# Designing a minibinder against an Aminivibrio nucleotidyl transferase domain protein

The target is the polymerase nucleotidyl transferase domain-containing protein from Aminivibrio.

Target sequence: MTAQRPVEDKKTIFATLETVRNDLSTLGVVSIGLFGSFARGEQNDESDVDLLVEFEEEKRTFDNFMDLAFLLESLFGRKVEIITPEAMSPYILPTVLKEVELFHVAA

Starting binder sequence: QRRSRRHLFSYATILQMFDHLIEYLLERIGEGDKYLLALIAALRVRERFRRGEIDSDEAVDFIRSAREELR

Predicted starting complex, target first:
């Protein structure tokens, strides 16, 4: 694997996710939501890629989470935050839902 | 190939890796001593990570090694 150039904007993030749609489906990913600075267009060179990930329940496993994490790390050339809805703070979740932009794997 | 930092995961993501590993181990502690021993180790290493005693690379390396041993 060659080093990936850091993604610069949400357009590139969504285009990149499109290239691995079949891999995401195999891992049981239903959707990936982009939130945080990239979703707001406020990102800079230090910004993480913040992702809200929903799995099919029977596919929400240790192995699939690990495989997804390493896949996403390989794609973006930036620090990734990968969080599932059940792990997200109820105090933060409403704010996230207002700005989230979803990539639907089955669509 | 040597790097100063090998993994690009947020603190929250690494905590979820531990949580998924611990959940996996908890479901299996009755199936053999290795699962209980791995669970004790995972809880200790997660706590060291929470305290800043180990870094992200060390935490991810532990989780990957545990994954390979449990397959």
């Amino acid at each position: 694997m060659t080093a990936q150039r850091p993604v610069e904007d949400k357009k590139t993030i969504f285009a990149t996710l499109e290239t691995v749609r079949n891999d995401l489906s195999t891992l049981g990913v239903v959707s990936i939501g982009l939130f945080g600075s990239f979703a707001r267009g406020e990102q800079n060179d230090e910004s993480d890629v913040d992702l809200l990930v929903e799995f099919e329940e029977e596919k929400r496993t240790f192995d699939n989470f690990m495989d997804l994490a390493f896949l996403l790390e390989s794609l973006f050339g930036r620090k990734v935050e990968i969080i599932t809805p059940e792990a997200m703070s109820p105090y933060i979740l409403p704010t996230v839902l207002k700005e989230v932009e979803l990539f639907h794997v089955a669509a | 190939q040597r790097r100063s930092r090998r993994h690009l995961f947020s603190y929250a993501t690494i905590l979820q890796m531990f949580d998924h590993l611990i959940e996996y181990l908890l479901e299996r502690i009755g199936e053999g001593d290795k699962y209980l021993l791995a669970l004790i180790a995972a809880l200790r290493v997660r706590e060291r990570f929470r305290r800043g005693e180990i870094d992200s690379d060390e935490a991810v390396d532990f989780i990957r090694s545990a994954r390979e041993e449990l397959r």

Every verdict on binding here comes from a computed assessment of a predicted structure, and nothing is measured.

1. With the starting binder as the baseline, what does L21I in helix 1 do? It is predicted to impair binding. Leucine and isoleucine both rest against target F62, so the contacts do not explain the loss. Isoleucine branches closer to the backbone and may fit this helical site less comfortably. L21 stays.

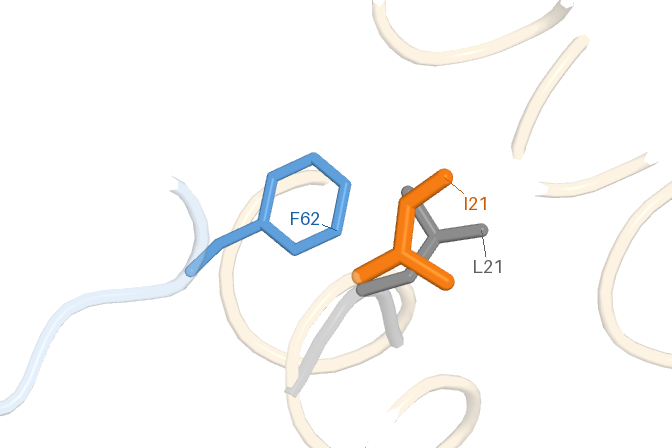
Binder change L21I beside target F62, with the old side chain gray, the new one orange and the target residue blue. Each close-up shows one of several predicted models, with close polar atoms joined by dashes; some don't hold up in repeat predictions, and the text doesn't count them.

2. Does R71Q, at the binder's C-terminus, make a difference? The change is predicted to be neutral. Either side chain only grazes target D63, which suggests that the terminal arginine adds little. Binder R67 loses its hydrogen bond to the backbone of target D63 at no apparent cost. The baseline stands.

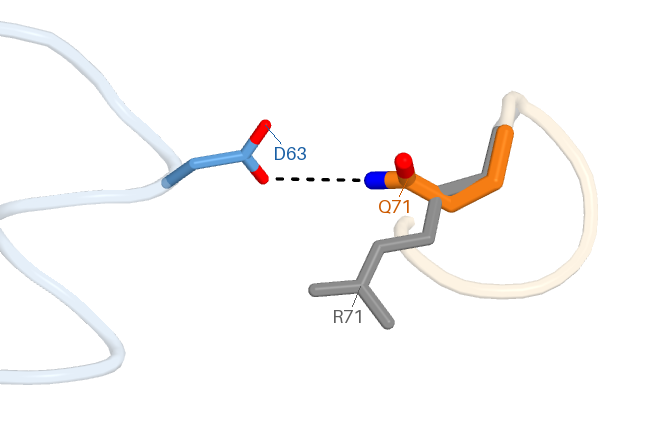
Binder change R71Q near target D63.

3. What happens when G30R puts a long, charged side chain on helix 1? The modelled interaction stays about as strong. Neither residue makes lasting contact with the target, so the new charge apparently has no partner there. The change is not kept.

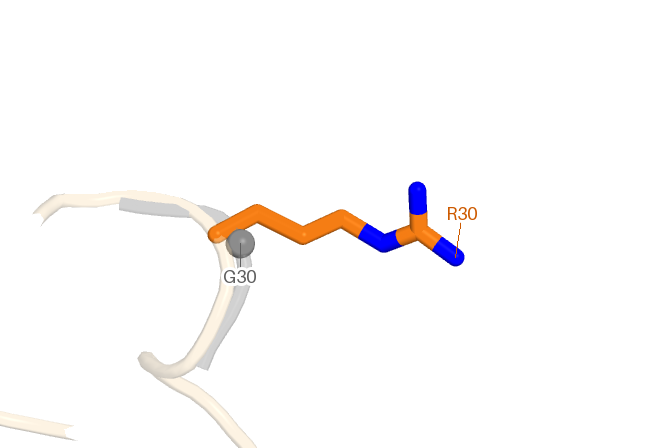
Binder change G30R, with no target residue near enough to draw.

4. How does T13I in helix 1 fare? It underperforms badly in silico. Threonine lies against target F65 and I82 and hydrogen-bonds to the I82 backbone. Isoleucine keeps that packing and adds target E81, but has no hydroxyl to make the bond. The backbone hydrogen bond between binder S10 and target V80 also disappears, suggesting that T13 helps align the preceding loop with the target's strand. T13 stays.

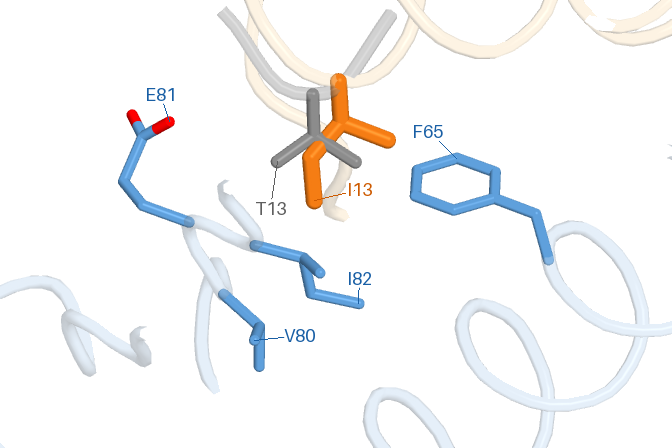
Binder change T13I among target F65, V80, E81 and I82.

5. What if T13Q is combined with R64M and R67K in helix 3? The modelled interaction gets far weaker, and the binder can no longer be placed reliably. In the baseline, T13 bonds to the target backbone, R64 leans on target F70, and R67 forms salt bridges with target D63 and D67. Glutamine may be too long for threonine's role, and lysine lacks arginine's broad bonding group, but the blame cannot be divided. All three are discarded.

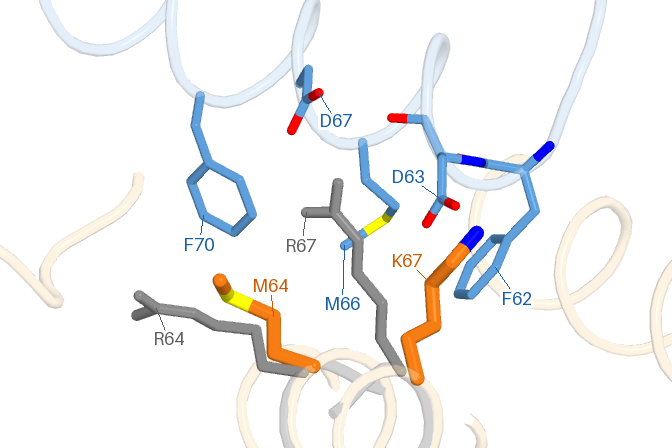
Binder changes R67K and R64M, overlaid on the baseline pose, with target F62, D63, M66, D67 and F70.

6. What comes of H20F in helix 1? It is predicted to improve binding. Histidine touches target F62 and F65, while phenylalanine keeps both and also reaches target R60 and T61. A larger, nonpolar ring plausibly suits this aromatic patch better. Nearby, binder Q16 shifts its packing from target I83 to T84 and loses a hydrogen bond to the target I82 backbone. H20F joins the baseline.

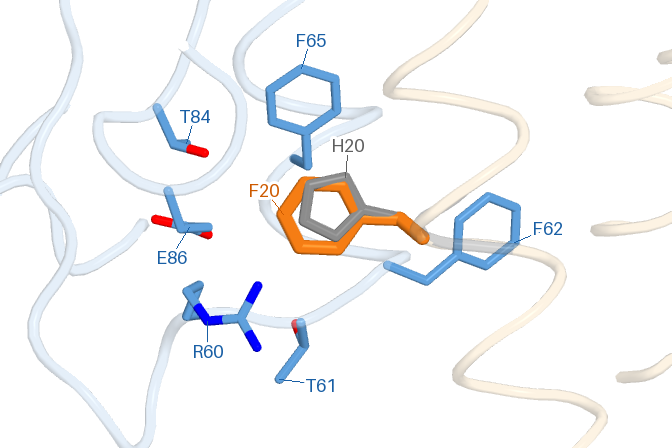
Binder change H20F with target R60, T61, F62, F65 and T84.

7. Does R3K in the N-terminal loop matter? The variant performs on a par with the baseline in silico. The positive charge is conserved, and neither side chain settles against the target, so there is little to gain or lose. R3 remains.

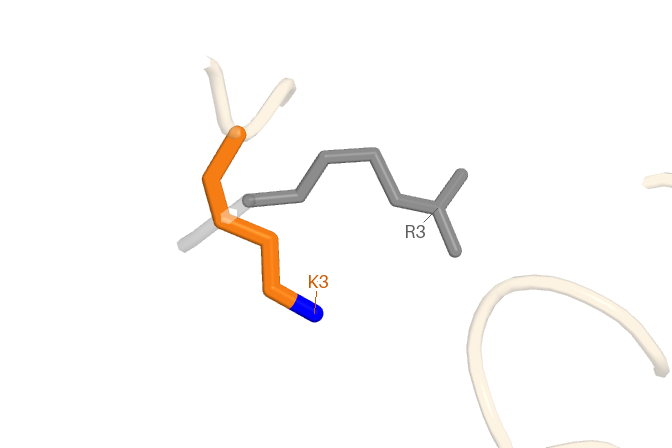
Binder change R3K, with no target residue within drawing range.

8. Further along that loop, what is the effect of L8Y? It is predicted to be neutral. The side chain trades packing against target R78 for K79, while the binder's backbone hydrogen bonds to target E73 and V80 persist. This position seems to work largely through its main chain. The baseline keeps L8.

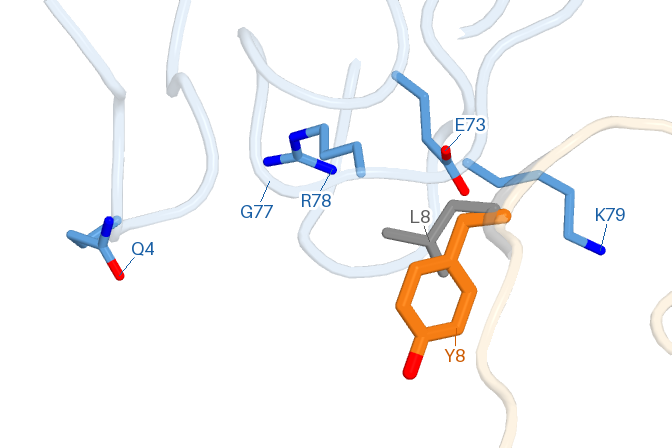
Binder change L8Y near target E73, G77, R78 and K79.

9. How do Q16L and F20E in helix 1 fare together with R64L in helix 3? Predicted binding is essentially unchanged. L16 gives up glutamine's hydrogen bonds to target T84 and gains packing against target I83 and A87. E20 still touches target F62 and F65 and forms a salt bridge with target R60, but binder E23 loses its own bridge to that arginine. L64 stays on target F70. Gains and losses may cancel, and none of the changes is kept.

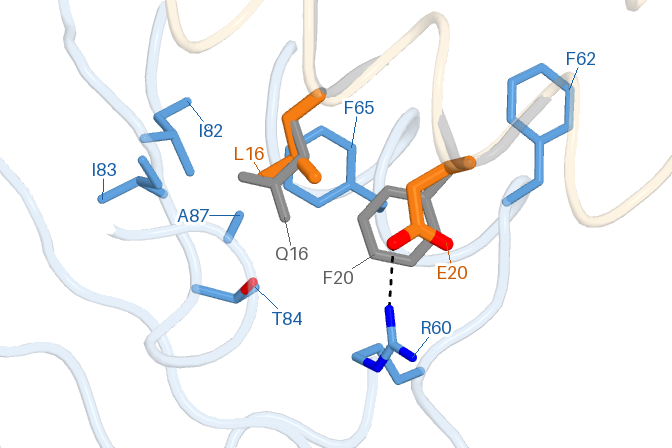
Binder changes Q16L and F20E with target R60, F62, F65, I83, T84 and A87.

10. What follows from L8F and S10Q in the loop, plus I63M in helix 3? The set is predicted to be strongly deleterious. F8 adds contact with target K79, and Q10 gains packing and a hydrogen bond to target D48. However, M63 keeps only target F62 and loses M66, binder T13 shifts its packing from target I82 to F65, and binder F20 leaves target T61. New contacts at the edge may not repay a disturbed hydrophobic centre, though no change is tested alone. The baseline stands.

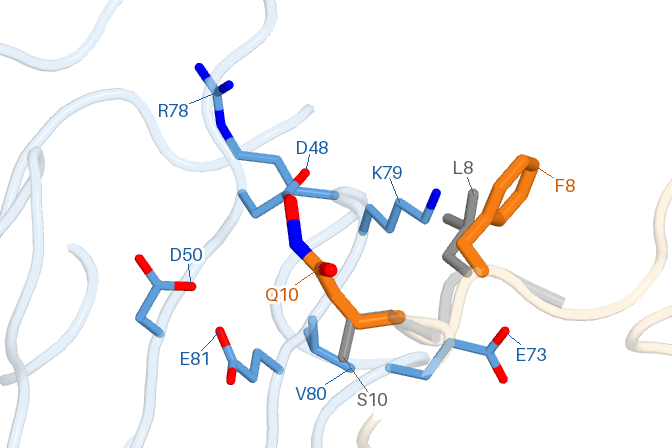
Binder changes L8F and S10Q with target D48, E73, R78, K79, V80 and E81.

11. What about Q16L and Y24H in helix 1, with R64V in helix 3? This combination outperforms the baseline in silico. L16 again exchanges hydrogen bonds to target T84 for nonpolar contact with target I83 and A87, while keeping F65. H24 sits against target F62, which tyrosine only brushed. V64 retains target F70, although binder V60 loses it. Better coverage of the hydrophobic surface is a plausible cause, but no single change can take the credit. All three enter the baseline.

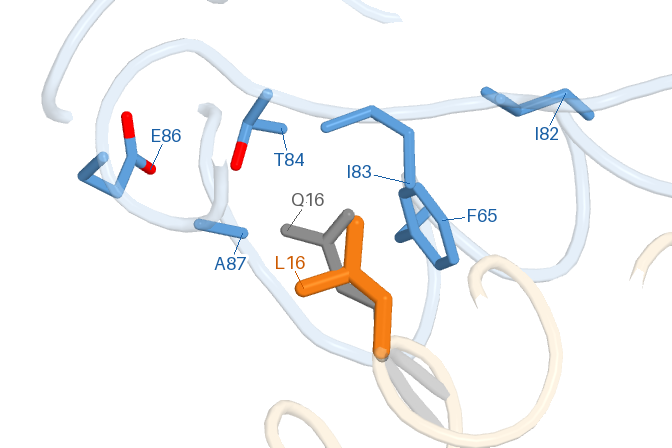
Binder change Q16L with target F65, I82, I83, T84 and A87.

12. Does H7Y in the N-terminal loop alter the picture? The modelled interaction holds steady. Both rings lie against target F70, so the larger one finds no new partner. The salt bridge from binder E23 to target R60 drops out without an evident penalty, hinting that it is dispensable. H7 stays.

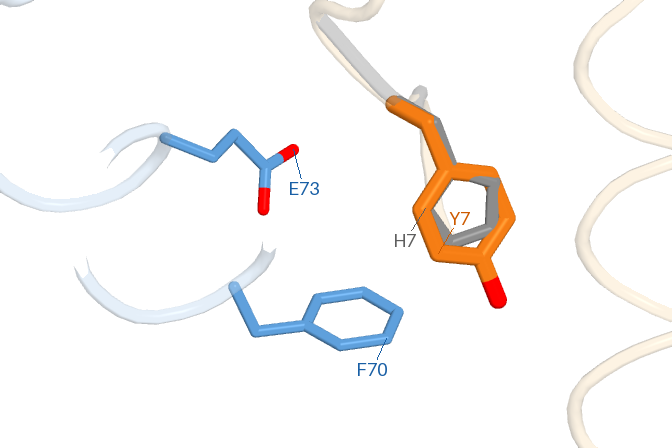
Binder change H7Y beside target F70 and E73.

13. How does the loop respond to L8I? The variant underperforms in silico. Its backbone hydrogen bonds to target E73 and V80 survive, and the side chain keeps target R78 while exchanging E73 for K79. These contacts offer no clear explanation. Since tyrosine is tolerated here, the trouble may be isoleucine's branching next to the backbone more than its size. L8 is retained.

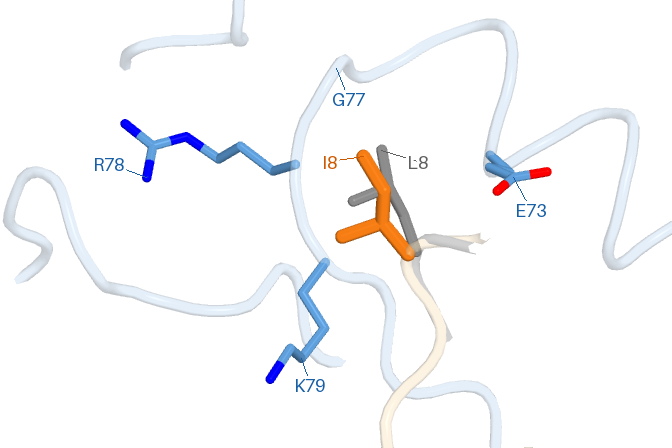
Binder change L8I near target E73, G77, R78 and K79.

14. What results from H7Y and L8N in the loop, with V64R restoring the original residue in helix 3? Together they are predicted to be neutral. Y7 and R64 both maintain contact with target F70. N8 preserves the backbone hydrogen bonds and adds a bond to the backbone of target R78. The result suggests that valine is not essential at position 64, although the other changes could mask an effect. The baseline is unchanged.

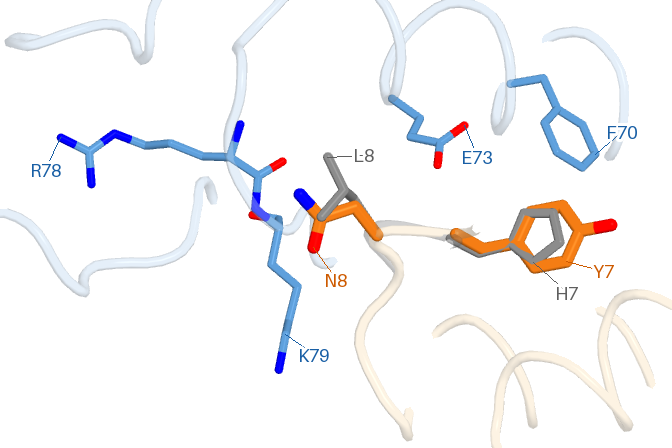
Binder changes L8N and H7Y with target F70, E73, R78 and K79.

15. What do F9L in the loop, F20L in helix 1 and R67M in helix 3 do together? They are predicted to impair binding severely. L9 still meets target A69, F70 and E73 but no longer reaches target V80 and I82. L20 holds target F62 and F65 but loses R60, T61 and T84. Uncharged M67 cannot form the salt bridges to target D63 and D67. Any of these losses could contribute, and the set is dropped.

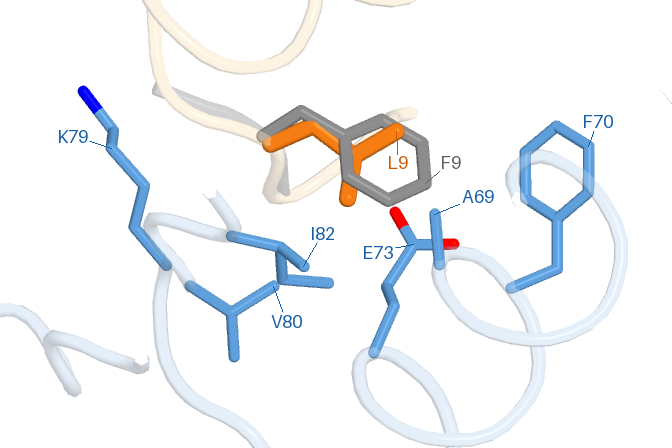
Binder change F9L among target A69, F70, E73, V80 and I82.

16. Does replacing a ring with an aliphatic side chain, through H7L in the loop, have an effect? The variant roughly matches the baseline in silico. Leucine rests on target F70 just as histidine and tyrosine do, so this contact appears undemanding. Binder L8 picks up target K79 and binder V60 regains target F70, with no clear benefit. H7 remains.

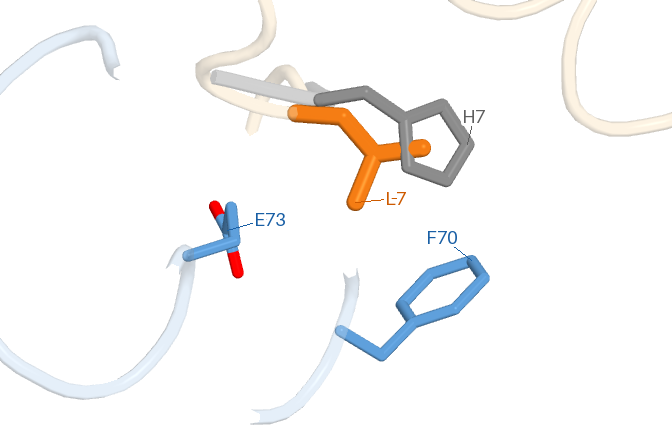
Binder change H7L beside target F70 and E73.

17. How does the binder take L16M and L21K in helix 1, with I63V in helix 3? The modelled interaction becomes much weaker, and no trustworthy arrangement of the complex emerges. In the baseline, L16 covers target F65, I83 and A87, L21 touches target F62, and I63 spans target F62 and M66. Lysine would bring a charge to this nonpolar patch and valine could leave a gap, but their separate effects are unknown. None is carried forward.

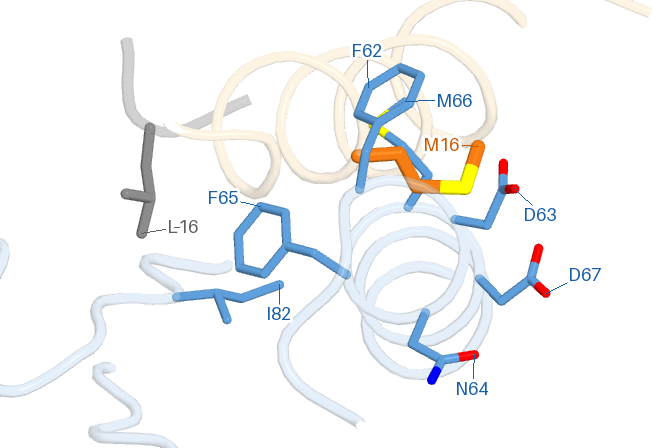
Binder change L16M, overlaid on the baseline pose, with target residues including F62, F65, M66 and I82.

18. What is the effect of L16W and F20V in helix 1, with V64L in helix 3? The combination is predicted to be highly deleterious. W16 keeps target F65 but meets target I82 and T84 in place of I83 and A87. V20 retains only target F62 and F65, and binder M17 loses target F65. L64 still touches target F70. Oversizing one helix 1 residue while shrinking its neighbour may spoil the fit, though neither is isolated. The baseline stands.

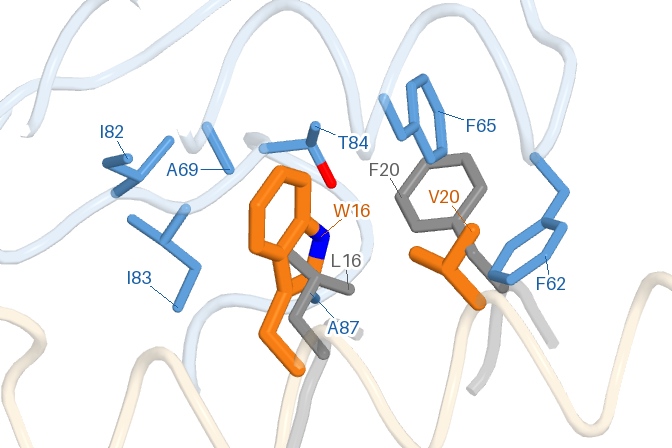
Binder changes L16W and F20V with target F62, F65, I82, I83, T84 and A87.

The best design overall comes from trial 11. It carries Q16L, H20F, Y24H and R64V, has a confidently modelled interface, and is predicted to bind better than the starting binder.

Final binder sequence: QRRSRRHLFSYATILLMFDFLIEHLLERIGEGDKYLLALIAALRVRERFRRGEIDSDEAVDFIVSAREELR

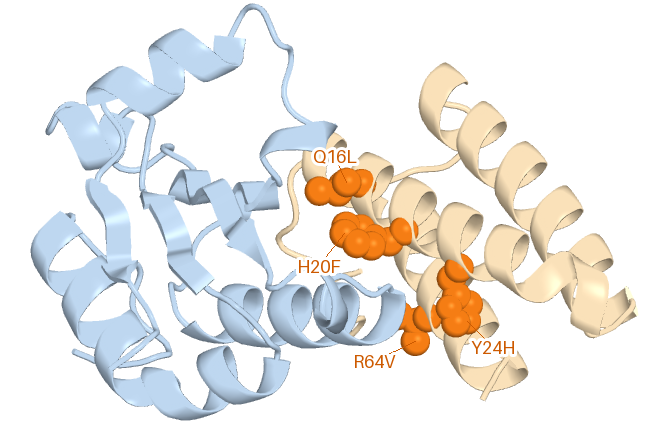
The final complex, with the target pale blue, the binder pale orange and the side chains changed by Q16L, H20F, Y24H and R64V as orange spheres.

The predictions favor a binder that covers target F62, F65 and M66 with well-fitted nonpolar side chains. Phenylalanine at binder position 20 has the clearest support, with L16, M17, L21 and I63 completing the patch and H24 at its edge. Along the target's strand, the favored designs pair the backbone of binder positions 8 and 10 with target V80, pack F9 between target helix and strand, and use the T13 hydroxyl to bond to the target I82 backbone. Binder R67 supplies a positive charge for target D63 and D67, although it and F9 are only changed alongside other residues.

Binder positions 3, 7, 30, 64 and 71 appear tolerant, and position 8 accepts tyrosine or, in one combination, asparagine. The predictions argue against isoleucine at positions 8 and 21, and especially at 13. With less certainty, because the changes come in groups, they also discourage a charge at 21, a very bulky residue at 16, smaller aliphatic residues at 9 and 20, and replacing I63 or R67.